# Nanobody variants against a RepB replication initiator

The target is a RepB family plasmid replication initiator protein from Gammaproteobacteria.

Target sequence: MFNEHLPPLLYQLKQFIKYNLEHVKSFKNKYSMRVYEWLLKELTQRKTNKANVKISIDDFKFMLMLENNYHEYKLLNHWVLKPIAKDLNTYSNMNISIEKYGRPADSLVFQCELENQ

Starting nanobody, numbered sequentially along the chain: QVQLVESGGGLVQAGGSLRLSCAASGRTKDIIRMGWFRQAPGKEREFVAAIKWKIGSTYYADSVKGRFTISRDNAKNTVYLQMNSLKPEDTAVYYCAATEDATISTDSPSNYNYWGQGTQVTVSS

Predicted complex (target, then binder):
């Protein structure tokens, strides 16, 4: 029962423990762990391993305490988003892709999936 | 810089199994991810499976999940695709791919820098 029908929170904790012991300390960007935890929580709440998670750029920056930084998308992408994607895609069990949304960009869509069979 | 050589393709009956191999050589230290794509006649190249080189995490297309298993042998710089419960719809040329760029998703062919020549898999009914 527990192994196949574990509540989503227990499943999330199992995945986190498995990767936290070996790999997440290899993250190079200081925001990567917070974003990983956020997306893992989103997947857990939706009871899925795969989702598109949308967040406004303002809310994303608030989460990372970047309210007064990177006012142009190009700078946010170069210094924050791409390094986070590199960390998660290299050193975590999560595969992500980040797309801007809006003209001018006002939101981000995180296409994410946990890599499990 | 990086050469990929596939092997293990062939003809197999529906319900059968086949194991593909892809040996990487050259400057392999910077490889982040390797994967398999396939292309049936008249169709676009589609994602099959990928593995993260450093941690071994795996990702599968929905159409193969539960039937195919990607794995790696770091000592041999080789990835494998174990294909079980094969269907005629799995008939395609299978390509091994590798990338050094981790900033984009695993499922687009444009995100991979290196490609093998392909190996034919034919599943008869």

All structures here, and all judgments of whether a change strengthens, weakens or maintains binding, are computed rather than measured.

## 1. Ile55Asn

Problem: What does Ile55Asn do in the binder's CDR2 loop?

Solution: It is expected to reduce affinity and is dropped. Ile55 rests against the target's Tyr19, His23, Tyr91 and Ser92. A polar amide probably suits this largely aromatic patch less well, though the variant cannot be placed reliably.

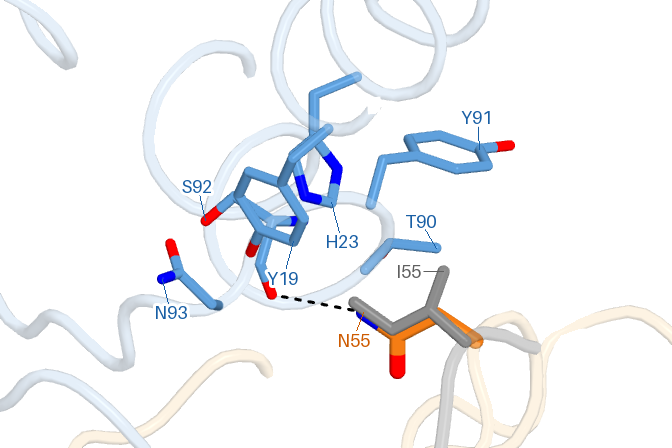
Ile55Asn near target Tyr19, His23 and Tyr91, with the old side chain gray, the new one orange and target residues blue. In every panel, a dashed line is a polar contact in that particular model; the text goes by what most predictions agree on, which may be fewer bonds.

## 2. Ala102Asp

Problem: How does Ala102Asp, in CDR3, affect binding?

Solution: Computed binding is about the same, so the parent sequence stays. Ala102 only grazes target Ala85, Lys86 and Asn89. The variant's pose is too uncertain to say whether aspartate reaches the lysine.

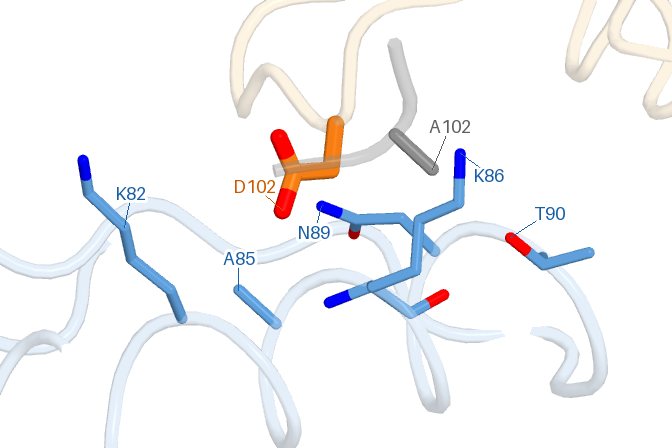
Ala102Asp with target Ala85, Lys86 and Asn89.

## 3. Ile104Val

Problem: What follows from shortening a CDR3 side chain with Ile104Val?

Solution: The predicted effect is negative, and isoleucine stays. Its faint contact with target Ile96 hardly explains the loss, and the variant has no dependable pose.

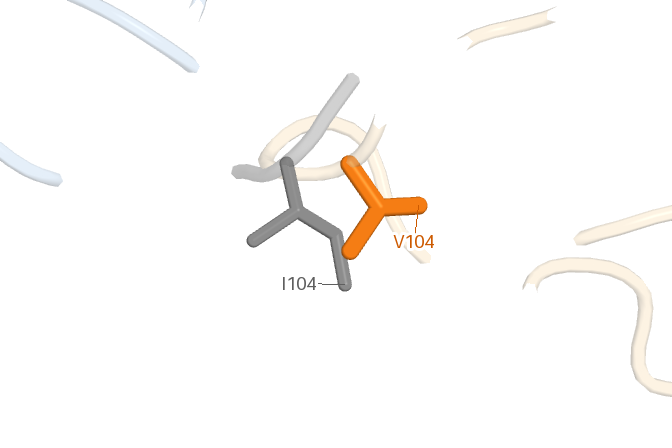
Ile104Val, with no target residue near enough to draw.

## 4. Ile55Ser

Problem: How does Ile55Ser fare in CDR2?

Solution: Computed binding goes down, so the change is discarded. Its placement is uncertain, but small, polar serine presumably cannot replace isoleucine's packing against the target's aromatic patch.

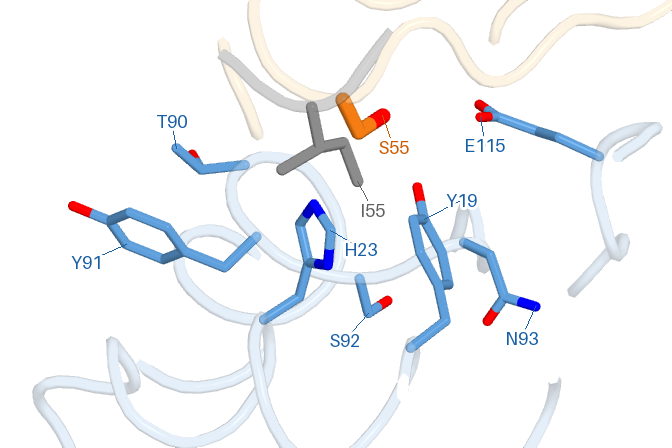
Ile55Ser with target Tyr19, His23, Tyr91 and Ser92.

## 5. Ser57Arg

Problem: What if Ser57Arg adds a positive charge to CDR2?

Solution: This is expected to hurt, and serine remains. Ser57 hydrogen-bonds to target Tyr19 and lies against Glu115. Arginine may be too bulky despite the nearby acid, but no trustworthy pose confirms this.

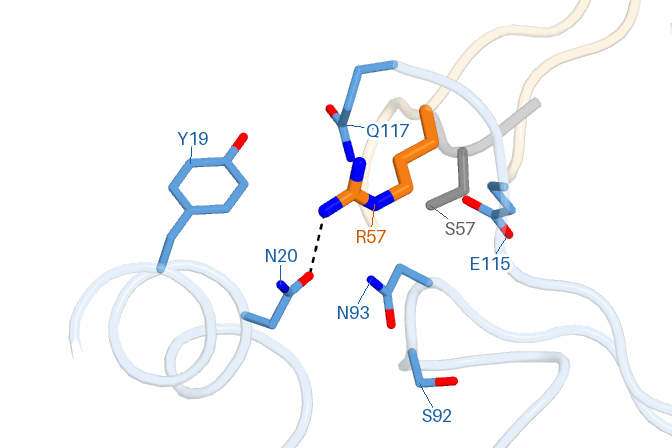
Ser57Arg with target Tyr19 and Glu115.

## 6. Gly56Ile

Problem: What happens when Gly56Ile adds a side chain to CDR2?

Solution: The change is computed to be favorable and enters the parent sequence. Glycine has no consistent contact, and isoleucine merely brushes target Glu115. That explains little; restricting the loop's flexibility might contribute.

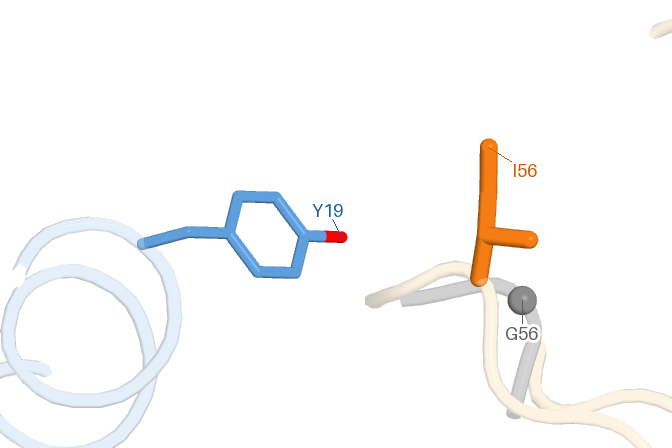
Gly56Ile with target Tyr19.

## 7. Ile55Val, Thr58Tyr and Ile104Tyr

Problem: How do Ile55Val and Thr58Tyr in CDR2 combine with Ile104Tyr in CDR3?

Solution: They are expected to enhance affinity greatly, and all three carry forward. Val55 preserves packing against target Tyr91 and Ser92. Tyr58 keeps threonine's backbone hydrogen bond with target Asn116, adding packing against Asn116 and Gln117 and a hydrogen bond to the latter's backbone.

Whereas Ile104 only skims target Asn89 in the parent sequence, Tyr104 covers the strand residues Asn95, Ile96, Ser97, Gln111, Cys112 and Glu113, hydrogen-bonding to Glu113. The binder's Arg33 also gains a hydrogen bond to target Asn95 and a salt bridge with Glu115. The broad rings plausibly fill out the interface, but no single change can be credited.

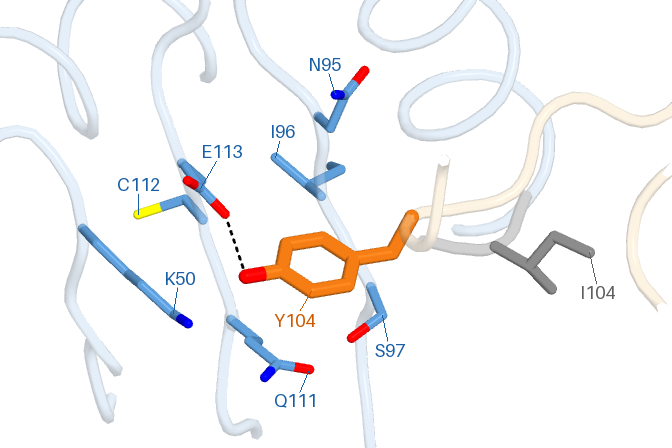
Ile104Tyr with target Asn95, Ser97, Gln111 and Glu113.

## 8. Tyr104Phe

Problem: What is the effect of Tyr104Phe, which removes a CDR3 hydroxyl?

Solution: It is computed to be unfavorable, so tyrosine stays. Phenylalanine covers the same strand residues but loses the hydrogen bond to target Glu113, suggesting that the hydroxyl contributes here.

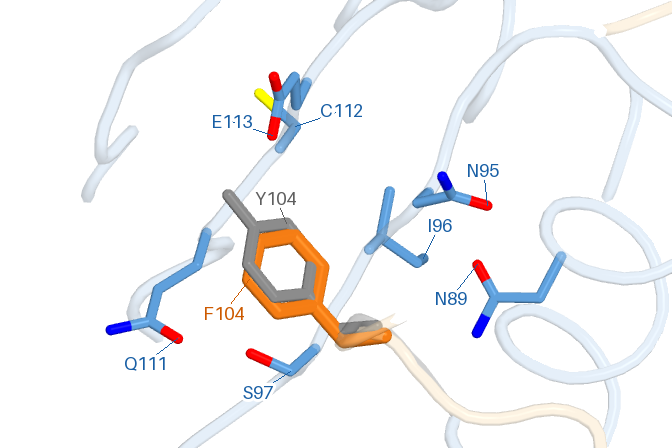
Tyr104Phe with target Asn95, Gln111 and Glu113.

## 9. Thr106Arg

Problem: What does Thr106Arg do in CDR3?

Solution: Computed binding goes up, and this variant becomes the parent sequence. Threonine scarcely reaches target Asn95 and Glu115, whereas arginine forms salt bridges with Glu113 and Glu115. Its length and positive charge appear to suit this acidic pair.

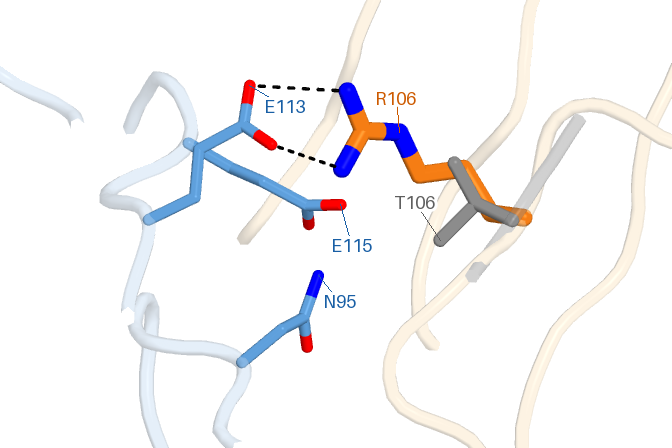
Thr106Arg with target Asn95, Glu113 and Glu115.

## 10. Tyr58Asn, Ala102Asp and Tyr104Asn

Problem: What comes of combining Tyr58Asn in CDR2 with Ala102Asp and Tyr104Asn in CDR3?

Solution: The predicted effect is strongly negative, and none is kept. Backbone hydrogen bonds to target Asn116 and Asn89 survive, but position 58 stops packing against Asn116 and Gln117, position 102 leaves Lys86, and position 104 only grazes the strands. Lost packing is a likely cause, though each change's share is unknown.

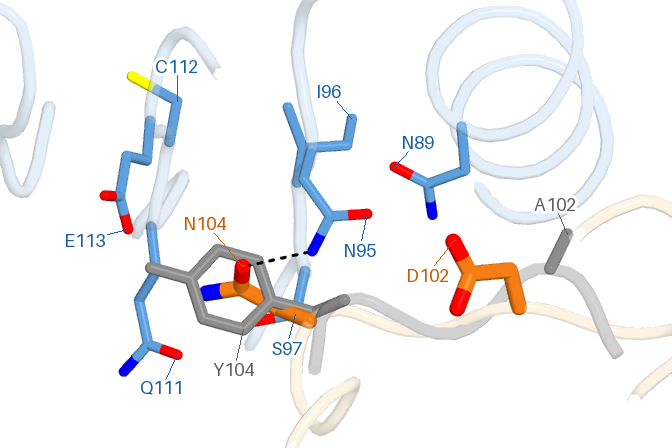
Tyr104Asn and Ala102Asp with target Asn89, Asn95, Ser97 and Gln111.

## 11. Ile56Leu

Problem: Does Ile56Leu, in CDR2, alter binding?

Solution: Predicted affinity is essentially unchanged, and isoleucine is retained. Both side chains lie against target Gln117, so their exact branching seems unimportant.

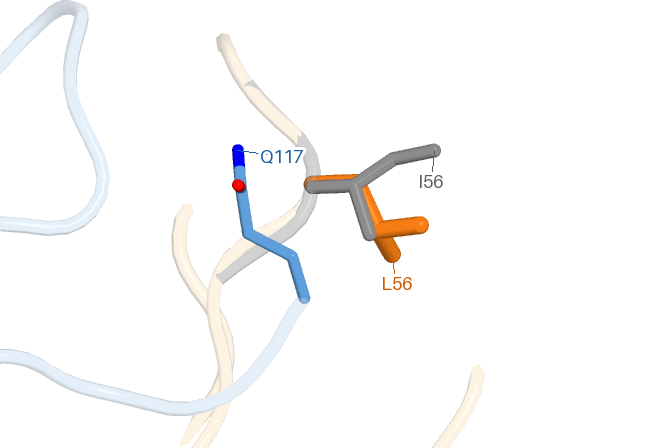
Ile56Leu with target Gln117.

## 12. Ile56Asp, Tyr58His and Tyr59Arg

Problem: How does a CDR2 carrying Ile56Asp, Tyr58His and Tyr59Arg perform?

Solution: The combination is expected to reduce affinity and is set aside. Arg59 keeps tyrosine's packing against target Glu115 and adds a salt bridge with Glu113, but positions 56 and 58 lose contact with Gln117. The binder's Arg33 also loses its hydrogen bond to target Asn95, and Tyr104 in CDR3 covers less of the strands. These losses apparently outweigh the new charge pair.

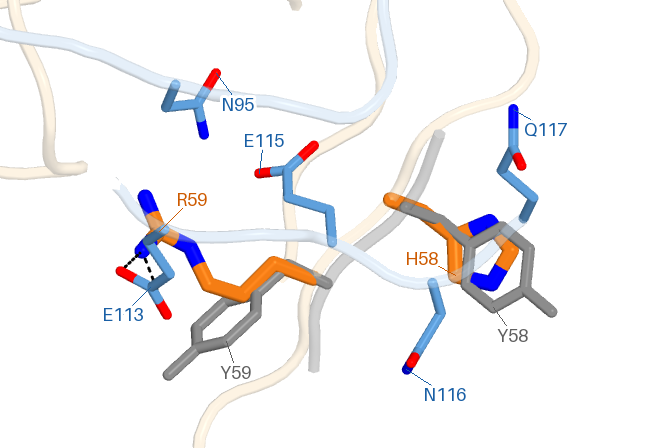
Tyr58His and Tyr59Arg with target Glu113, Glu115, Asn116 and Gln117.

## 13. Arg33Leu, Tyr104Gly and Arg106Tyr

Problem: What if Arg33Leu in CDR1 accompanies Tyr104Gly and Arg106Tyr in CDR3?

Solution: Computed binding goes down sharply, so the parent sequence stands. Leu33 loses arginine's links to target Asn95 and Glu115, and Gly104 has no ring to cover the strands. Tyr106 packs against target Asn95 and Glu113 and hydrogen-bonds to the latter, but forms no salt bridges. Any of these losses could contribute.

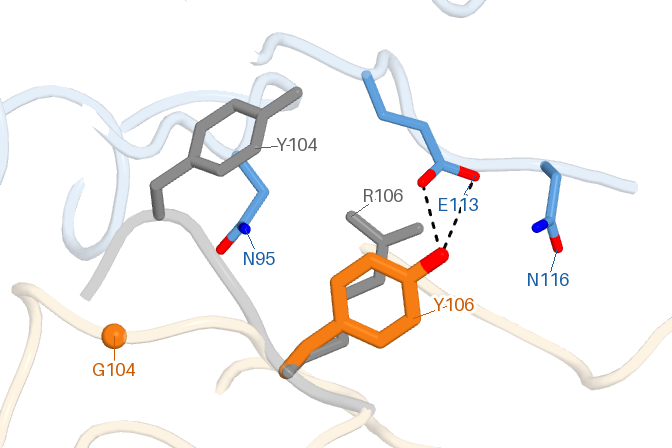
Tyr104Gly and Arg106Tyr with target Asn95, Glu113 and Asn116, the old binder superimposed on the new pose.

## 14. Ala102Lys

Problem: How does binding respond to Ala102Lys in CDR3?

Solution: The change is expected to hurt considerably and is not adopted. In this parent sequence, Ala102 sits against target Lys86 and its backbone hydrogen-bonds to Asn89. Lysine holds neither contact, perhaps because it is too long or is repelled by Lys86.

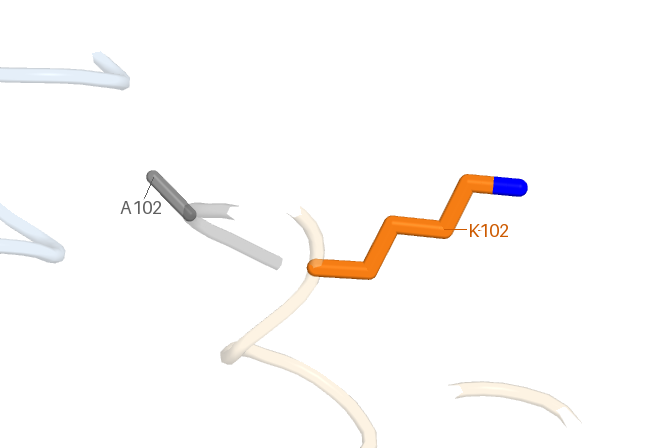
Ala102Lys, with the old binder superimposed on the new pose and no target residue near enough to draw.

## 15. Arg33Ile

Problem: What does Arg33Ile do in CDR1?

Solution: It is computed to be highly unfavorable, so arginine remains. Isoleucine only brushes target Asn89, giving up the hydrogen bond to Asn95 and the salt bridge with Glu115. The binder's Lys52 picks up a salt bridge with that glutamate, apparently without compensating.

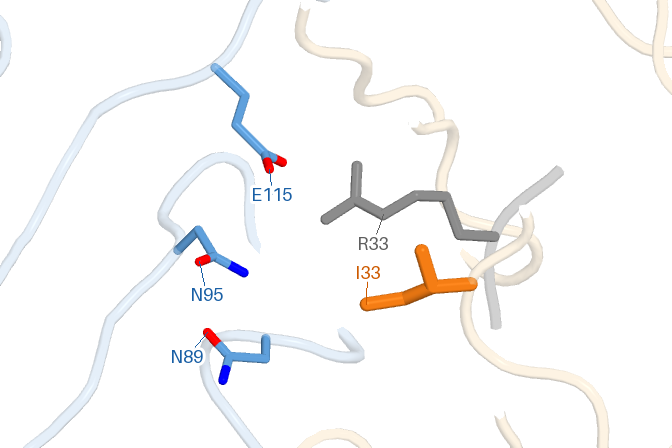
Arg33Ile with target Asn89, Asn95 and Glu115.

## What the predictions favor

Variant 9 is the best overall, with far stronger predicted binding than the start and a confidently modelled interface. It carries Ile55Val, Gly56Ile, Thr58Tyr, Ile104Tyr and Thr106Arg.

Final sequence: QVQLVESGGGLVQAGGSLRLSCAASGRTKDIIRMGWFRQAPGKEREFVAAIKWKVISYYYADSVKGRFTISRDNAKNTVYLQMNSLKPEDTAVYYCAATEDATYSRDSPSNYNYWGQGTQVTVSS

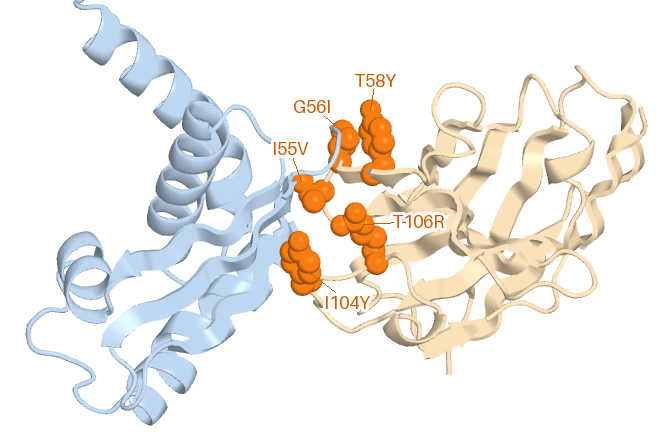
The final complex, with the target pale blue, the binder pale orange and side chains that differ from the start as orange spheres.

The predictions favor long, positive side chains facing the target's acids: binder Arg33 pairs with Glu115, and Arg106 with Glu113 and Glu115. They also favor tyrosine at 104 across the target's strands, although its hydrogen bond to Glu113 is absent from the final model.

In CDR2, they favor branched hydrophobic residues at 55 and 56, against target Tyr91 and Gln117 respectively. Tyrosine at 58 appears to suit target Asn116 and Gln117, though it is never tested alone. Binder Lys52, never varied, hydrogen-bonds to the target backbone at Asn89, Ser92 and Met94.

The predictions argue against small polar residues at 55, an aliphatic residue at 33 and removing the ring or hydroxyl at 104. They also disfavor arginine at 57 and lysine at 102, where serine and alanine fare better, so positive charge is expected to help only where it fits and reaches a partner.